Target, the anti-sigma B factor antagonist from Quadrisphaera sp. DSM 44207: MQSHRVGDRTVLRVTGELDVATAPHLDAAAHDALSTGCPLVVDLSTCTFLDSTGARAVGLVARAGARAGAAVALVCPPSARIPRRVVDHVGLAVVVPVVDTLDEALRA

Starting binder, a 113-residue nanobody (VHH): QVQLQESGGGLVQAGGSLRLSCAASGNIDSIFVMGWYRQAPGKEREFVAAIDTGGGTDYADSVKGRFTISRDNAKNTVYLQMNSLKPEDTAVYYCASDFGEYWGQGTQVTVSS

Backbone model:
């Protein structure tokens, strides 16, 4: 998992799997990023596997952002077929904007 | 702890309507999202609809325009109004909080042709 700044936003890029073993890393990185008050992007474009536990972890990041007054967006392109199917299947769009590209997330 | 109690399931003819209810109790101030999921025999559970604390909603494509999720904060109850029901809507419907942190027991919906 990689963290970097783009403009006024923090981007958390997930590479590989997001599941029960790796979800705590997302949670910790999101907590740290949200402590600065900056908007947050969770980027799944290089994520190769997502399960329901990982998707719930993304939902909890959106909840933390809402409680902190910080905007959160999720990048999940259609080409990331397994993660995108799970994102749609669990209904994450109710709590976080889901966009296809990082450029779209940065314009929001 | 959060407890979720579904009601309103039953048997209905195709084209008919049902309203499901999910009453929440316990530590309900912590709930961020309430949602409906369904599972047909031999299939995986699937998302149906969700509503967040701000009133934002989302629906599975298969139910858009036919189902409406709503909330009565005074009763701590979430509703799923299901219109224009089809046989493929037959399933056990589950209420869940926060993307599956807590689950209700399920209520059977059967749509006959």
């Amino acid at each position: 998992m990689q963290s970097h700044r783009v403009g006024d936003r923090t981007v958390l890029r997930v590479t590989g799997e997001l599941d029960v073993a790796t979800a705590p890393h997302l949670d910790a990185a999101a907590h740290d990023a949200l402590s600065t008050g900056c908007p947050l992007v969770v980027d799944l474009s290089t994520c190769t596997f997502l399960d329901s536990t990982g998707a719930r972890a993304v939902g909890l990041v959106a909840r933390a952002g809402a409680r902190a007054g910080a905007a959160v967006a999720l990048v999940c392109p259609p080409s990331a077929r397994i993660p995108r199917r799970v994102v749609d299947h669990v209904g994450l769009a109710v709590v976080v904007p889901v966009v296809d590209t990082l450029d779209e997330a940065l314009r929001a | 702890q959060v407890q979720l109690q579904e009601s309103g399931g039953g048997l209905v003819q195709a084209g008919g309507s049902l309203r499901l209810s999910c009453a929440a109790s316990g530590n309900i101030d912590s709930i961020f999202v309430m949602g409906w999921y369904r599972q047909a025999p031999g299939k995986e559970r699937e998302f149906v609809a969700a509503i967040d604390t701000g009133g934002g909603t989302d629906y599975a494509d298969s139910v858009k325009g036919r189902f409406t999720i709503s909330r009565d904060n005074a009763k701590n109850t979430v509703y799923l109004q299901m219109n224009s029901l089809k046989p493929e809507d037959t399933a056990v419907y589950y209420c869940a909080s926060d993307f599956g942190e807590y689950w209700g027991q399920g209520t059977q919906v059967t749509v006959s042709s």

The site is a largely helical surface of the target, with a nonpolar stretch from Val90 to Val95 and the basic side chains of Arg56 and Arg63. The starting nanobody meets it with all three CDRs and with framework residues Tyr37, Arg45 and Phe47. Numbering is sequential along each chain and follows no antibody scheme. All structures and binding outcomes here are computed, not measured. Each design is made from, and compared with, the best one so far, called the reference.

Design 1 carries G56L/F99V. In the starting binder, Gly56 of CDR2 grazes target Val94, and Phe99 of CDR3 rests against target Gly91, Leu92, Val94 and Val95. Binding is expected to decrease sharply. No reliable bound structure is obtained. Valine probably fills less of the nonpolar patch than the phenyl ring does, although the two mutations cannot be separated here.

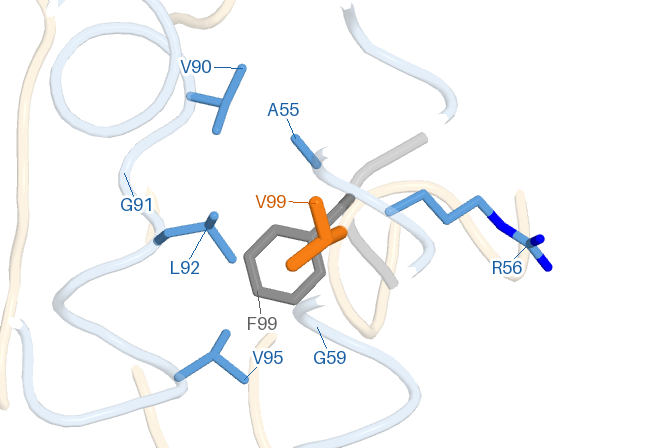
F99V near target Val90, Leu92 and Val95, with the old side chain in gray, the new one in orange and target residues in blue. In every panel, a dashed line is a polar contact in that particular model; the text goes by what most predictions agree on, which may be fewer bonds.

Design 2 carries F32L/T57Y. Phe32 of CDR1 lies against target Arg63 and Val95, and Thr57 of CDR2 only brushes target Val94. The pair appears to boost predicted binding greatly, and this design becomes the reference. Binder Leu32 sits against target Gly59 and Arg63, while binder Tyr57 stays peripheral. Elsewhere in the binder, the Ser30 backbone gains a hydrogen bond to target Arg56, Asp52 meets target Val95 and Phe99 reaches target Ala55, while Glu101 loses its packing and salt bridge with target Arg56. Leucine may fit the helix at Gly59 more closely and let the loops settle, but neither mutation is tested alone.

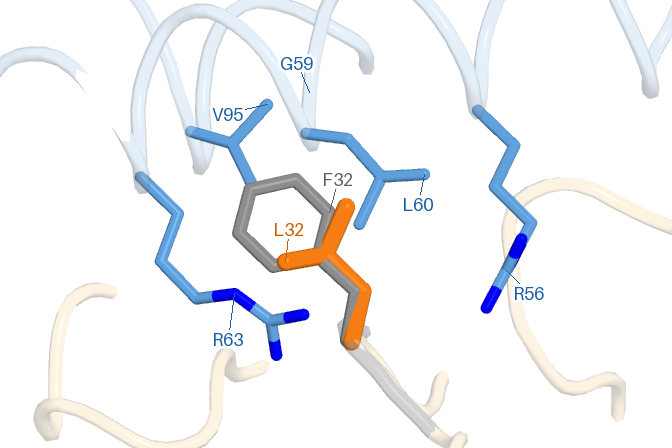
F32L near target Gly59, Arg63 and Val95, with the old binder superimposed on the new pose.

Design 3 introduces D52F/F99Y. Asp52 of CDR2 contacts target Val94 and Val95, and binder Phe99 now lies among target Ala55, Arg56, Val90, Gly91, Leu92 and Val95. The prediction is that binding is far down. The variant cannot be placed on the target with confidence. A tyrosine hydroxyl may be costly to bury in this mostly nonpolar pocket, or a ring at binder position 52 may crowd the valines.

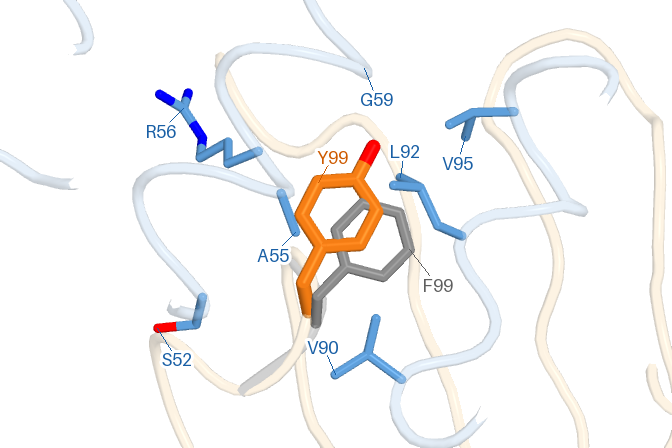
F99Y overlaid on the reference pose, near target Ala55, Val90, Leu92 and Val95.

Design 4 introduces D58M/D98S. Asp58 of CDR2 lightly touches target Ala93 and Val94, and Asp98 of CDR3 lies against target Arg56 in a salt bridge. The mutations are predicted to be highly detrimental, and no dependable pose emerges. Serine cannot pair its charge with arginine as aspartate does, being neutral. That is a plausible cause, though the methionine may contribute.

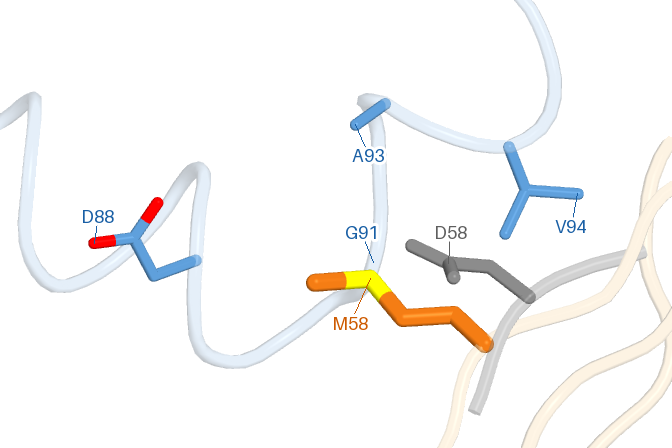
D58M near target Asp88, Gly91, Ala93 and Val94.

Design 5 carries G56R/E101Q. Binder Gly56 makes marginal contact with target Val94, and Glu101 of CDR3 sits against target Ser52 and Thr53, hydrogen bonding to both. With these mutations in place, modelled binding is stronger, and the design becomes the reference. The new binder Arg56 hydrogen bonds to the backbone of target Val94 and Val95 and leans on Val95. Binder Gln101 still bonds to target Ser52 and Thr53 and lies against the target's own Arg56. The backbone of binder Arg45 gains a hydrogen bond to target His89, while binder Asp52 draws away from target Val95. The gain may come from arginine reaching backbone groups that glycine cannot, from a better-fitting amide at position 101, or from both.

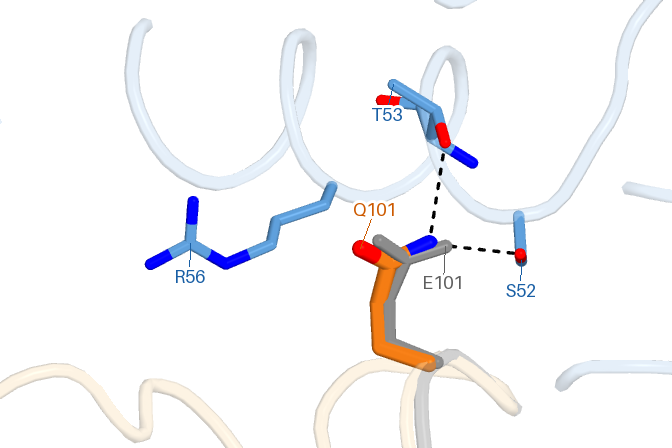
E101Q near target Ser52, Thr53 and Arg56.

Design 6 has the single mutation L32Q. Binder Leu32 rests on target Gly59, Leu60 and Arg63. Owing to this mutation, the modelled complex weakens greatly and has no well-defined arrangement. Glutamine is close to leucine in size, which suggests that its polar amide is ill suited to this face of the helix.

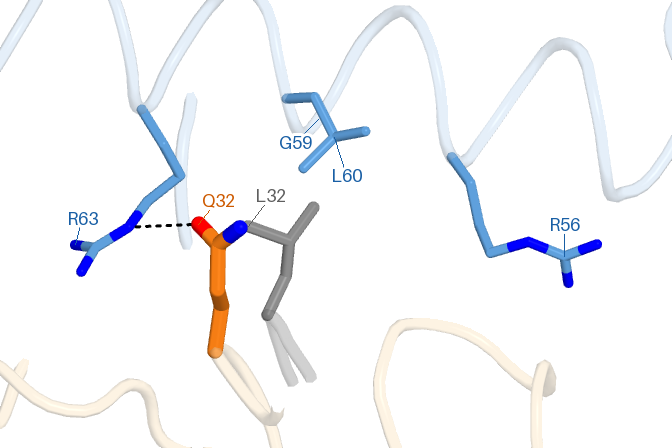
L32Q near target Gly59, Leu60 and Arg63.

Design 7 alters neighbouring CDR3 residues with D98L/F99L. Binder Asp98 pairs with target Arg56, and binder Phe99 occupies the pocket that includes target Ala55, Val90, Leu92 and Val95. Binding is expected to fall far below that of the reference. There is no trustworthy pose to inspect. Leucine removes the charge at one position and the flat ring at the other, and either loss could be responsible.

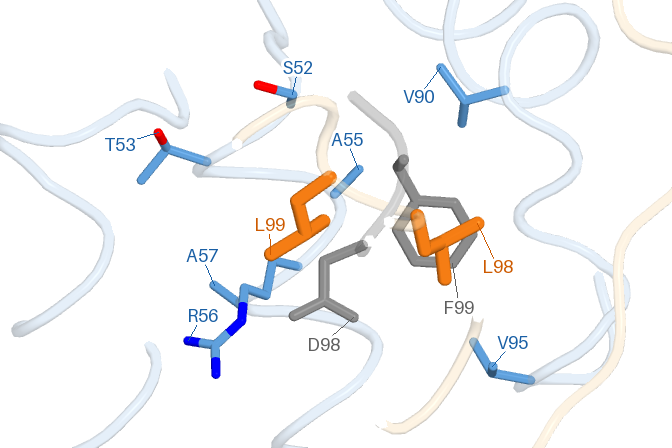
D98L/F99L overlaid on the reference pose, near target Ala55, Arg56, Val90 and Val95.

Design 8 introduces A50W/D98E. Ala50 of CDR2 just reaches target Val94, and binder Asp98 forms the salt bridge with target Arg56. The pair appears to compromise predicted binding severely, leaving the binder's placement uncertain. Both mutations enlarge a side chain without changing its charge, so crowding or altered geometry at either position is a likely explanation.

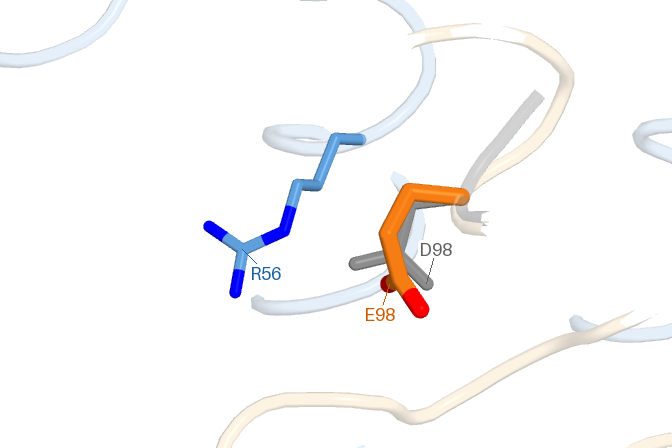
D98E overlaid on the reference pose, beside target Arg56.

Design 9 carries Q101P. Binder Gln101 hydrogen bonds to target Ser52 and Thr53 and contacts target Arg56. The computed call is that binding is down. Proline only grazes target Ser52. Binder Phe99 also loses contact with target Gly91, while binder Leu32 picks up target Val95. The decline probably reflects the missing hydrogen bonds, which a proline side chain cannot make, and its rigid ring may also reshape CDR3.

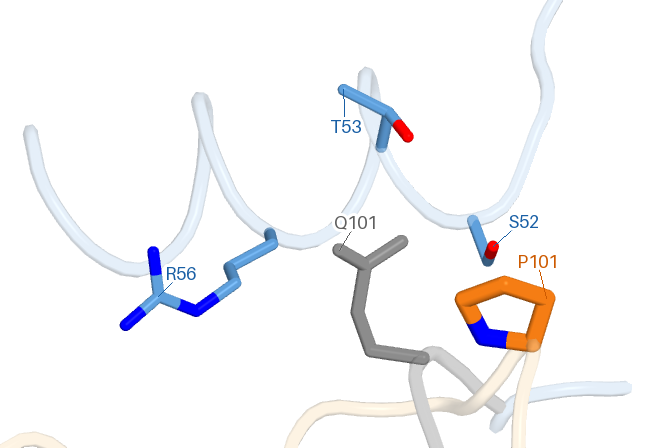
Q101P near target Ser52, Thr53 and Arg56.

Design 10 carries L32H, replacing the binder leucine that lies along target Gly59, Leu60 and Arg63. The mutation is predicted to be strongly detrimental. No convincing complex is found. Histidine, like glutamine, is more polar than leucine, and the two results together suggest that this position needs a nonpolar side chain.

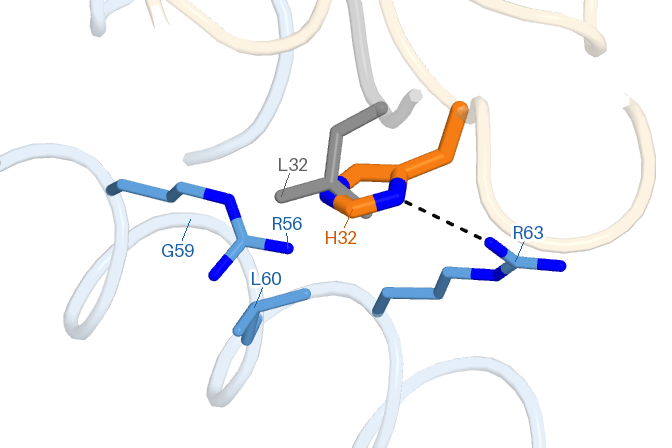
L32H near target Arg56, Gly59, Leu60 and Arg63.

Design 11 introduces I51E. Ile51 of CDR2 has only a glancing contact with target Val94. With glutamate in place, predicted binding is about the same as for the reference, and the mutation is not carried forward. Binder Glu51 makes no persistent contact with the target. Binder Asp58 and Phe99 gain contact with target Val94, and binder Gln101 with target Ser52, without a net benefit. Position 51 probably lies too far outside the interface for its chemistry to matter much to binding.

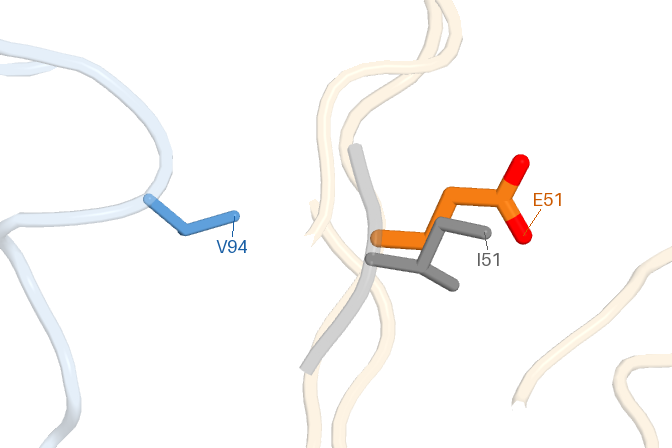
I51E near target Val94.

Design 12 has the single mutation F99S. Binder Phe99 spans the site, from target Ala55 and Arg56 to Val90, Gly91, Leu92 and Val95. Owing to this change, the complex is predicted to weaken drastically, and no reliable pose remains. A small polar serine presumably leaves the pocket unfilled. This result isolates position 99 and is consistent with the paired mutations that put valine, tyrosine or leucine there.

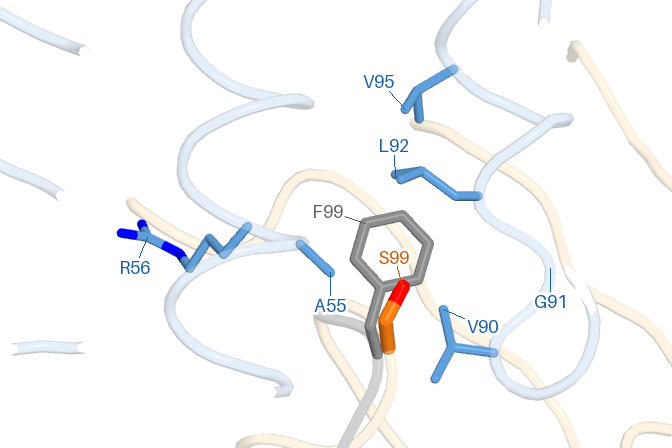
F99S overlaid on the reference pose, near target Ala55, Val90, Leu92 and Val95.

Design 13 carries D52T. In the current reference, binder Asp52 only skims target Val94 and Val95. Binding is expected to increase, and this design becomes the reference. Binder Thr52 settles against target Val94, as do binder Asp58 and Phe99. Binder Arg56 gives up its packing and hydrogen bond with target Val95 but keeps the bond to the Val94 backbone. Threonine offers a methyl group and no charge at a similar size, which probably suits the neighbouring valine better than a carboxylate does.

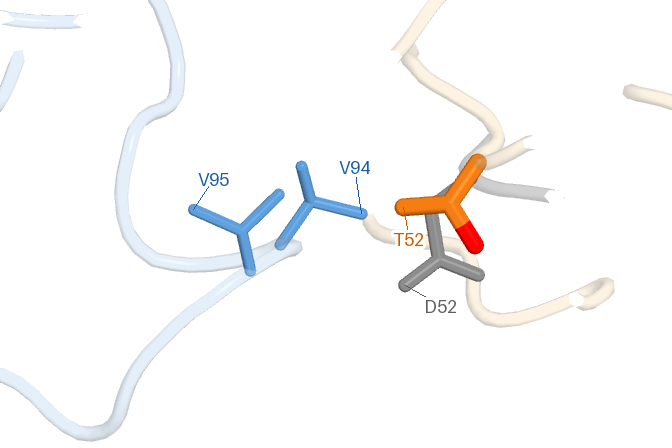
D52T near target Val94 and Val95.

Design 14 introduces S30R/Q101R. Ser30 of CDR1 hydrogen bonds through its backbone to target Arg56, and binder Gln101 touches the same arginine while bonding to target Ser52 and Thr53. The pair appears to reduce predicted binding. Binder Arg30 preserves the backbone bond. Binder Arg101 still contacts target Arg56, but brings a positive charge close to it and loses the bonds to Ser52 and Thr53. These contacts point to position 101 as the likelier cause, although that mutation is not tested alone.

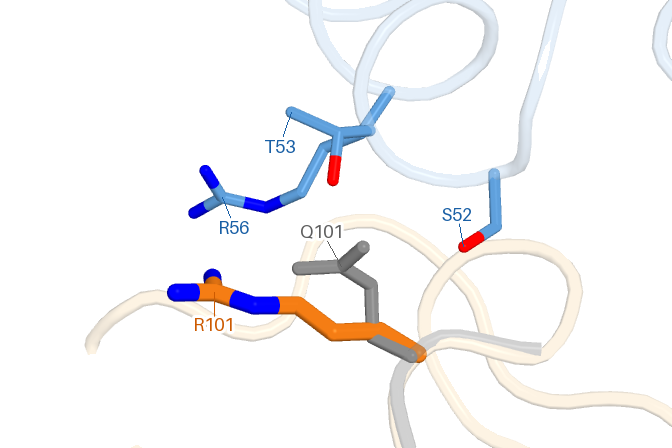
Q101R near target Ser52, Thr53 and Arg56.

Design 15 carries D98E alone. Binder Asp98 lies against target Arg56 and forms a salt bridge with it. The prediction is that binding is far down. Glutamate keeps both interactions, but binder Phe99 loses contact with target Val94 and binder Gln101 loses its hydrogen bond to target Ser52. The extra methylene may displace CDR3, though these modest changes do not fully explain so large a drop. Since D98E is harmful by itself, the effect of A50W in design 8 remains unknown.

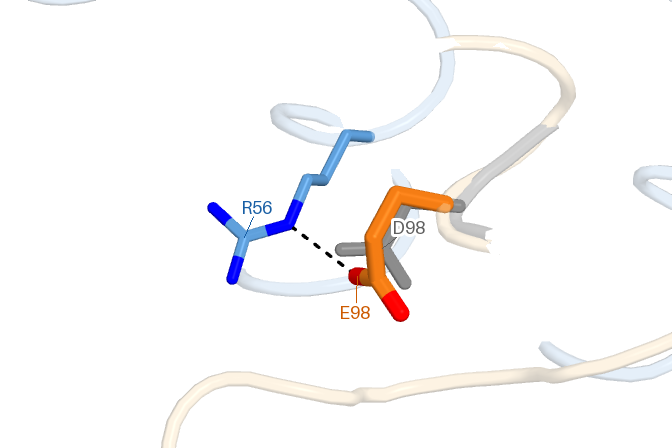
D98E beside target Arg56.

Design 16 introduces L32F/D98G. Binder Leu32, which reverts to its starting identity, contacts target Gly59 and Arg63, and binder Asp98 pairs with target Arg56. The mutations are predicted to be very detrimental, and the binder finds no well-supported position. Glycine removes the salt bridge and may loosen CDR3, while phenylalanine may fit the helix less well than leucine. Their shares of the loss are unresolved.

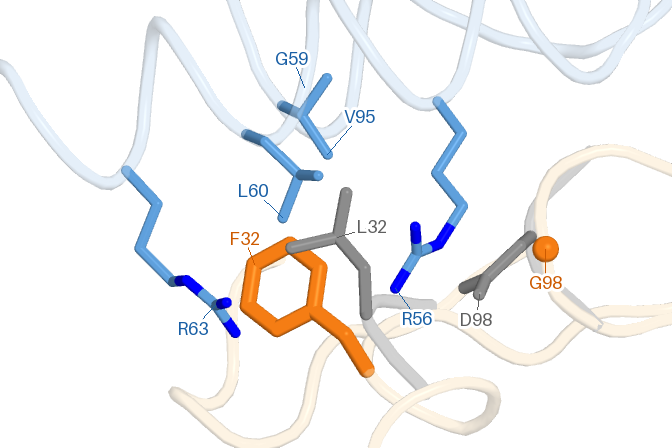
L32F/D98G overlaid on the reference pose, near target Arg56, Gly59, Leu60 and Arg63.

The best binder overall is design 13, which carries F32L/D52T/G56R/T57Y/E101Q. It is predicted to bind far better than the starting nanobody, and its interface is modelled with confidence.

Final binder: QVQLQESGGGLVQAGGSLRLSCAASGNIDSILVMGWYRQAPGKEREFVAAITTGGRYDYADSVKGRFTISRDNAKNTVYLQMNSLKPEDTAVYYCASDFGQYWGQGTQVTVSS

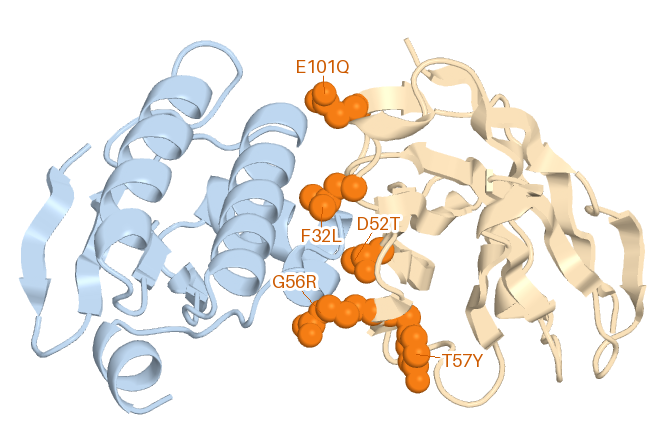
The whole final complex, with the target in pale blue, the binder in pale orange and side chains that differ from the start as orange spheres.

Against this target, the predictions favor a binder anchored by CDR3. They favor phenylalanine at binder position 99, between target Ala55 and Arg56 on one side and Val90, Leu92, Val94 and Val95 on the other. At binder position 98 they favor aspartate, paired with target Arg56, and length matters even when the charge is kept. Binder position 101 is best served by a side chain such as glutamine that hydrogen bonds to target Ser52 and Thr53.

In the other loops, the predictions favor nonpolar leucine at binder position 32, against target Gly59 and Arg63, and small, uncharged threonine at position 52, against target Val94. Binder Arg56 adds a hydrogen bond to the target backbone, although its benefit, like that of Tyr57, is seen only alongside another mutation. Unchanged binder residues complete the interface: Ser30 bonds to target Arg56, Tyr37 and Phe47 meet target Val90, and Ala50 and Asp58 contact target Val94.

The predictions disfavor polar residues at binder position 32, glutamate at 98, serine at 99, and proline or, probably, a positive charge at 101. Every other tested replacement of Asp98 or Phe99 also fares far worse, though always with a second mutation, so the computed results favor leaving both in place.